A lone aspartate, exposed on a helix among leucine and isoleucine side chains, marked this site on a bacterial hydrogenase maturation protease. An 84-residue helical minibinder was varied against it, each round starting from the best design so far, called the parent sequence. All structures and binding effects here were computed, and none was measured.

Target sequence: MNNTIDISDKKDQVLKIIAIGNDLYGDDGVGLAVLETLASIPNIENVELVNGATDALGLIDHFIDVEHVIIIDAAQMGEQPGTVKVFDREDIKMTIKVDNLSVHGISLAETFEIAEAIDSLPGKITIIGIEPKNIGISQNLSDLVAQSIPEVVTNIINLIHK

Starting binder: YELTDGEIIIAYRVHRLAAEKGLEDPEVRRIVRQERFIDILRSIGRYLGIDLKEAFDALYELAIETSDEELRAIVREARRRAAQ

Predicted structure:
């Protein structure tokens, strides 16, 4: 009957992969492209793919009763375009200025502060940041950012199988 | 607008924070002013047949004495009623 009440029954095995970004703004759409690639891979069990949130509480909704959240975000990290970096929550908490370099305007540090204040953090948080090249209005990823997608997918698959 | 179980739990836990820190606390005020929080309250009010202020007050009273297990039972019952 109530499929969302069963969240507690899936807690130990539920992993959510959340892509943040807007595919109308060039490389800000890289997370969605990663989700499309992941959706084409057969037999990935106990993983939920989530297309985006536009605000902190919307993102926190996806944390409720979830053991592991992986967030994919285009982030200006001072690296070459297409660079992929993996962070945990502690990394983001300590580097709040870097978090403000996210191209779509959701502050992950603020989101995690709110989630902590209302006892709604997931058990584990992984953030995968991808350095953009072009975030202007475009429906296409730059070549360097598109070429990073296999590396991002490999990282995610390794996290799923741990 | 479809209300999720997570959004109901968020609304309850925000009200628990408000009960603990007071409605004038800067963190509480930052959260309750967000458009999504207001949308969640409106949706809860719609399911219960009450207005926004009544929904806020009802959740505030629940936050004082309700455990997470009791909250999940209330959510199940609210969804059962809405499905009729």

The first round put leucine in place of the binder's Ile9, alanine in place of Leu17 and valine in place of Arg36. On the target, Ile9 had grazed Ile64, Leu17 had rested on Ala117 and Ile118, and Arg36 had paired with Asp55 while lying across Leu57 and Gly58. Predicted binding weakened sharply, and no reliable pose emerged. Losing both packing and a salt bridge may have been responsible.

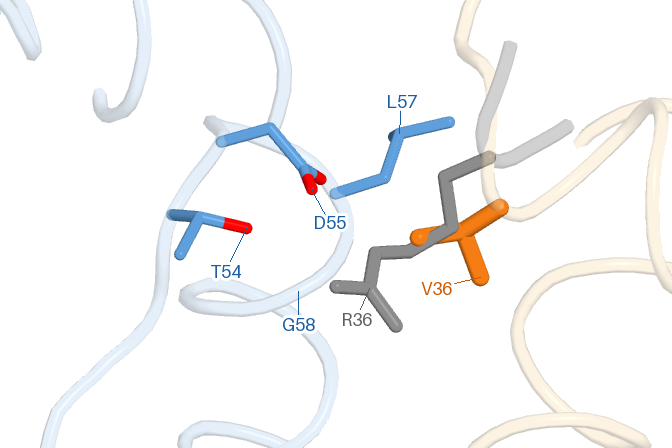
Valine in place of Arg36, overlaid on the parent pose near Asp55 and Leu57, with the old side chain gray, the new orange and target residues blue. These views use one predicted model apiece and draw its polar contacts as dashes; a bond that most other predictions lack is treated as absent in the text.

Round two tried asparagine in place of Gly6, serine in place of Gln34 and glutamate in place of Tyr60. Gly6 had brushed the target's Asp61 and Ile64, Gln34 had leaned on its Leu57, and Tyr60 had no lasting contact. Modelled binding declined steeply. The placement was uncertain, and no single change could be blamed.

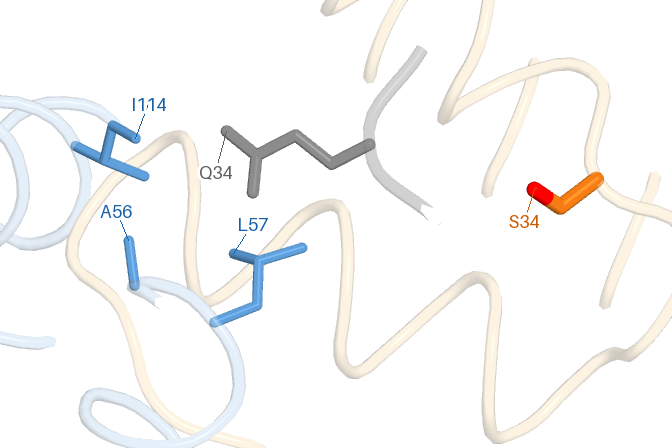
Serine in place of Gln34, overlaid on the parent pose near target Ala56 and Leu57.

Next came tyrosine in place of Ile9, leucine in place of Arg13 and glutamate in place of the noncontacting Arg80. Arg13 had lain against the target's Ile118 and hydrogen-bonded to Ser120 and the Asp119 backbone. The set was likely a major setback, with no dependable pose. Leucine's side chain cannot form those bonds, which may have contributed.

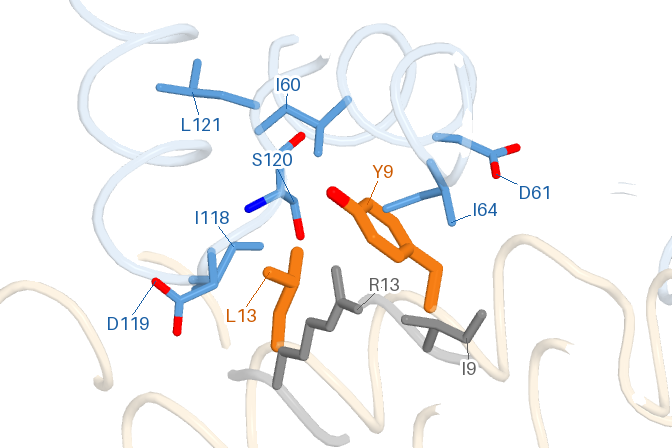
Leucine in place of Arg13 and tyrosine in place of Ile9, overlaid on the parent pose near target Ile64, Ile118 and Ser120.

Round four tested tyrosine in place of Thr4, a loop residue hydrogen-bonded to the target's Asp61. Predicted binding weakened, and the pose became uncertain. The large ring may have fitted poorly where a short hydroxyl side chain had served.

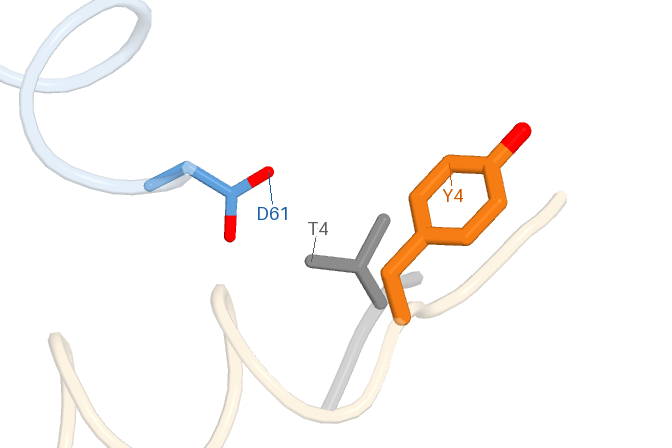
Tyrosine in place of Thr4, near target Asp61.

Round five combined tyrosine in place of Leu17, histidine in place of Arg36 and tyrosine in place of Phe37, which had only skimmed the target's Leu57. Modelled binding held steady, and the parent sequence stayed. Tyr17 still covered the target's Ala117 and Ile118, Tyr37 packed against Leu57, and His36 lay on Leu57 and Gly58 with a backbone hydrogen bond to Asp55. Binder Arg30 gained a salt bridge to target Glu113, and Gln34 and Glu35 gained hydrogen bonds. These perhaps offset the loss of Arg36's salt bridge, Thr4's bond and Arg13's packing.

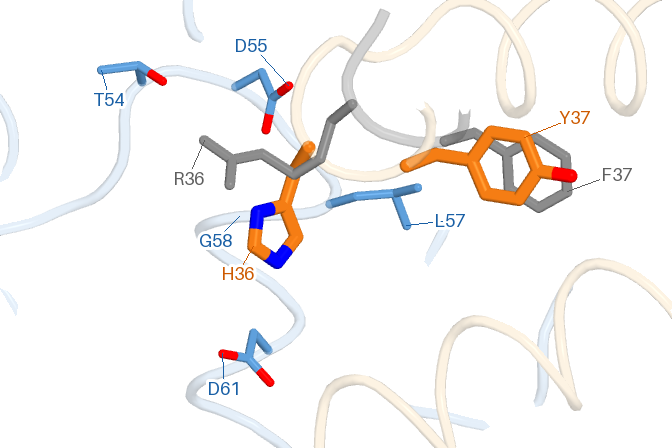
Histidine in place of Arg36 and tyrosine in place of Phe37, near target Asp55, Leu57 and Gly58.

Round six put arginine in place of Glu7, tyrosine in place of Arg30 and serine in place of the noncontacting Arg79. Glu7 had packed against the target's Asp61 and bonded to it through the backbone, despite their like charges, while Arg30 had paired with its Glu110. This was likely a setback, and no trustworthy pose resulted. Losing Arg30's charge may have outweighed any relief near Asp61.

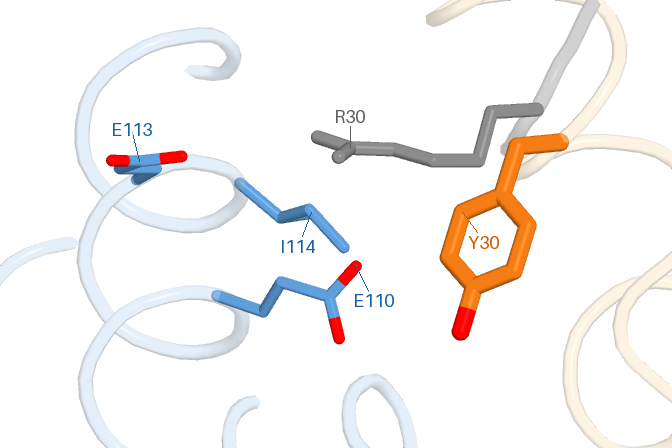
Tyrosine in place of Arg30, near target Glu110 and Glu113.

Round seven tried serine in place of Arg33, on the binder's second helix and without steady target contact. Predicted binding improved, and the variant became the parent sequence. Serine made no steady contact either, so the gain had no direct explanation at the interface.

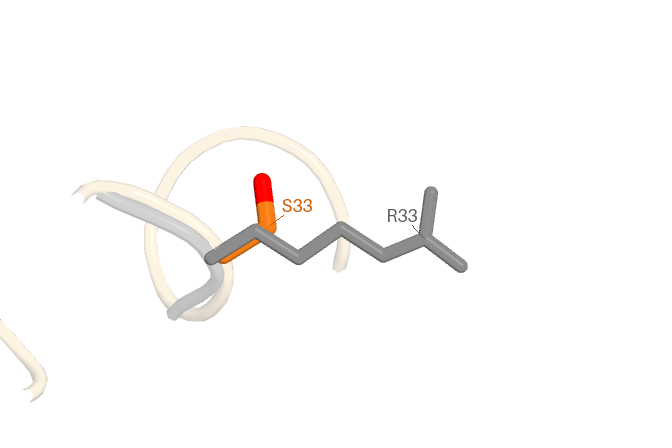
Serine in place of Arg33, with no target residue close enough to draw.

Round eight brought aspartate in place of Glu7, lysine in place of Glu27 and valine in place of Phe37. Glu7 had adjoined the target's Asp61, Glu27 had brushed Glu113 and Ala117, and Phe37 had skimmed Leu57. Modelled binding declined greatly, leaving no credible pose. Aspartate kept the like charge, and valine may have covered less of the target's Leu57.

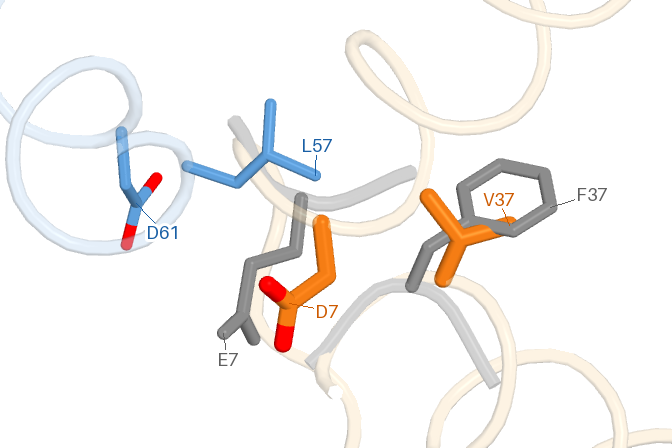
Aspartate in place of Glu7 and valine in place of Phe37, near target Asp61 and Leu57.

Round nine tested asparagine in place of Arg36, which by then also hydrogen-bonded to the target's Thr54. The change was likely a severe setback, and the binder could not be placed reliably. Short, neutral asparagine probably offered neither arginine's charge nor the packing that arginine and histidine had provided.

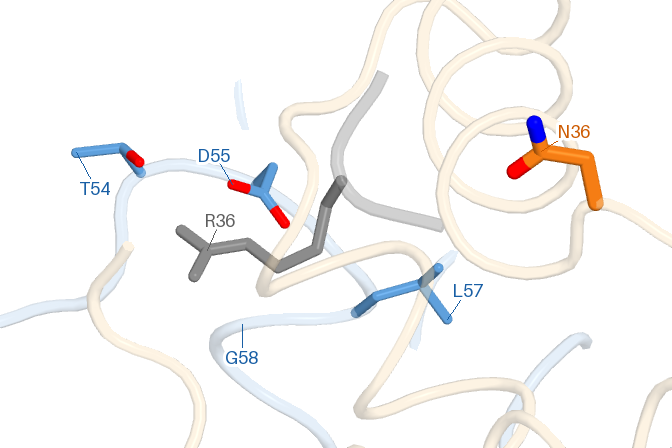
Asparagine in place of Arg36, overlaid on the parent pose near target Thr54, Asp55 and Leu57.

Round ten put glycine in place of Ser43, a third-helix residue with no persistent target contact. Predicted binding was essentially unchanged, and the change was not kept. Glycine also made no contact, which probably explained the tolerance.

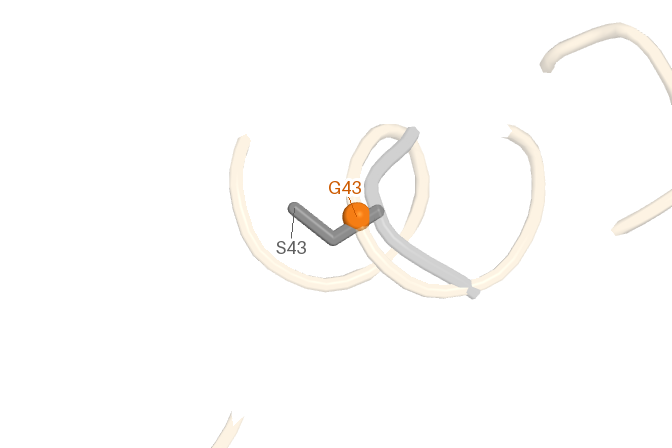
Glycine in place of Ser43, with no target residue close enough to draw.

Round eleven combined tryptophan in place of Gly6, leucine in place of Ile10 and asparagine in place of Arg30. Gly6 had edged the interface, Ile10 had nestled against the target's Ile60, Asp61 and Ile64, and Arg30 had now paired with its Glu113. Modelled binding fell sharply, without a reliable pose. Crowding, altered packing or the lost charge could each have contributed.

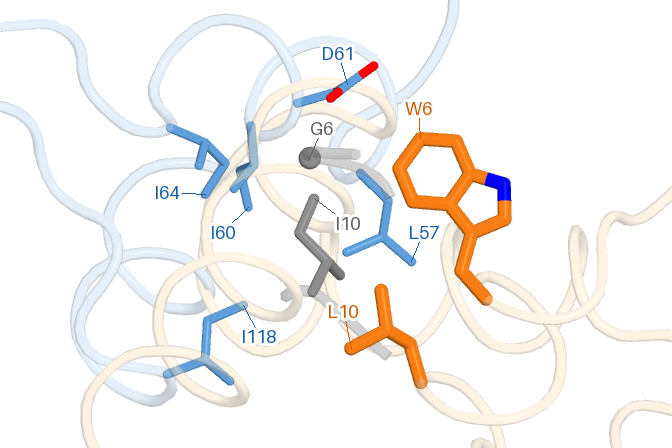
Leucine in place of Ile10 and tryptophan in place of Gly6, overlaid on the parent pose near target Ile60, Asp61 and Ile64.

Round twelve tried phenylalanine in place of Glu7, leucine in place of Glu27 and isoleucine in place of Leu41. Glu7 had faced the target's Asp61, Glu27 had brushed its Glu113 and Ala117, and Leu41 had no regular contact. The set was likely an improvement and became the parent sequence. Phe7 kept the backbone bond and packed on the target's Gly58 and Asp61, Leu27 lightly touched Glu113, Ile114 and Ala117, and Ile41 stayed clear. Trading acids for hydrophobic groups beside an acidic surface plausibly helped, though no change was isolated.

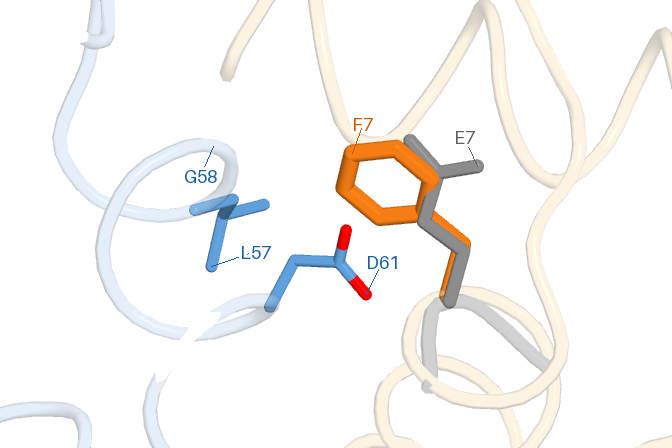
Phenylalanine in place of Glu7, near target Gly58 and Asp61.

Round thirteen put glutamate in place of Arg36, the partner of the target's Asp55. Predicted binding weakened greatly. Glu36 sat against Asp55, the pose shifted, and binder Arg30 lost its bridge to target Glu113. Repulsion had probably replaced attraction.

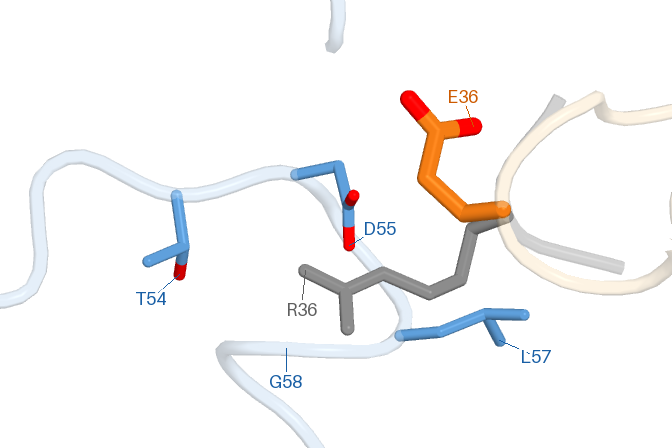
Glutamate in place of Arg36, near target Asp55 and Leu57.

Round fourteen tested methionine in place of Arg13, which had engaged the target's Ile118, Asp119 and Ser120. Modelled binding declined steeply. Met13 kept the Ile118 packing but neither hydrogen bond, and the binder shifted. Its Arg30 reached the target's Gly105 backbone, but the bridges to Glu113 and Asp65 and Leu17's packing on Ile118 were lost. Arginine's polar tip apparently helped hold the pose.

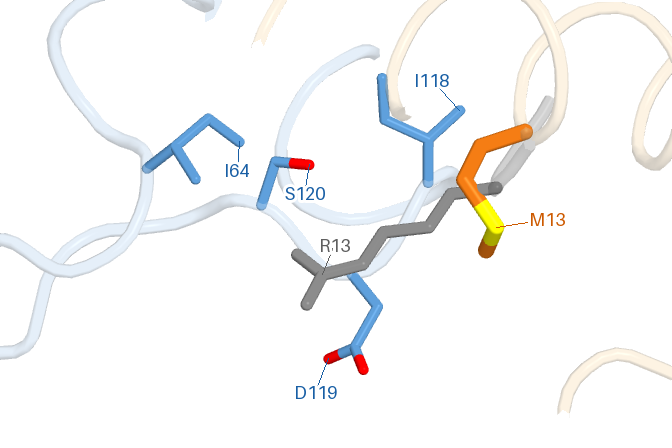
Methionine in place of Arg13, near target Ile118, Asp119 and Ser120.

Round fifteen brought tyrosine in place of Gly6, tryptophan in place of Phe7 and valine in place of Leu27. Phe7 had covered the target's Gly58 and Asp61, while the other two had made only glancing contacts. This was likely a large setback. Tyr6 packed on the target's Ile64, Trp7 lay on Leu57 and Asp61, and Val27 grazed only Ala117. The hydrogen bonds from Thr4 and residue 7 to Asp61 disappeared, suggesting that the larger rings displaced that end of the helix.

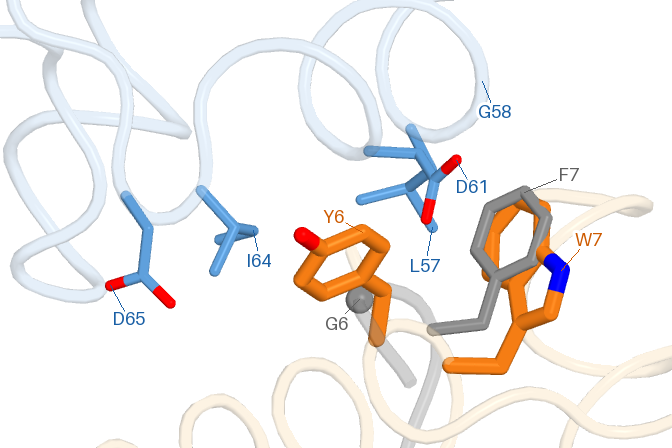
Tryptophan in place of Phe7 and tyrosine in place of Gly6, near target Leu57, Asp61 and Ile64.

Round sixteen tried methionine in place of His15, arginine in place of Glu20 and valine in place of Ala78, all positions without steady target contact. Predicted binding improved, and all three were kept. Arg20 brushed the target's Ala117 and Asp119, and binder Ile31 regained contact with target Leu57. A positive charge near Asp119 may have helped, as might indirect effects of the noncontacting Met15 and Val78.

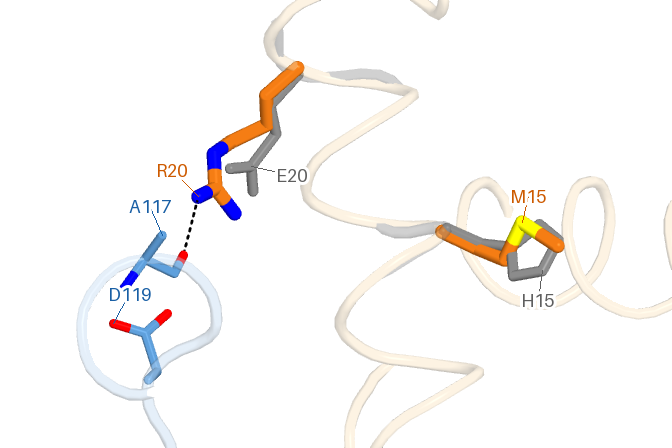
Arginine in place of Glu20 and methionine in place of His15, with target Ala117 and Asp119.

That variant was the best overall, with a confidently modelled interface and far better predicted binding than the start. It carried Phe7, Met15, Arg20, Leu27, Ser33, Ile41 and Val78.

Final binder: YELTDGFIIIAYRVMRLAARKGLEDPLVRRIVSQERFIDIIRSIGRYLGIDLKEAFDALYELAIETSDEELRAIVREVRRRAAQ

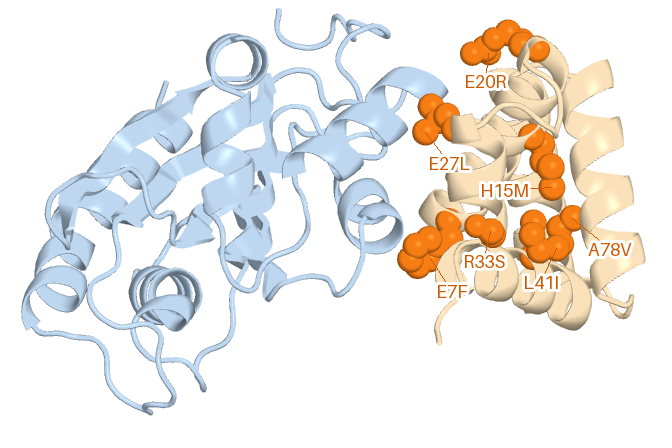
The final complex, with the target pale blue, the binder pale orange and side chains differing from the start as orange spheres.

The predictions favored a hydrophobic center ringed by arginines. Binder Ile10 covered target Ile60 and Ile64, Val14 and Leu17 met Ile118, and Ile31 and Phe37 met Leu57. At the rim, single changes most clearly supported Arg36 against target Asp55 and Arg13 against Ser120 and the Asp119 backbone. Arg30 paired with target Glu110 and Glu113, and Arg72 with Asp65. Beside the target's Asp61, the models preferred small, hydrogen-bonding Thr4 and, on less direct evidence, Phe7. They disfavored an acid or a short neutral side chain at binder position 36, a nonpolar one at 13 and a bulky ring at 4. Every variant that replaced Gly6 or Arg30 also fared worse in the models, though always alongside other changes.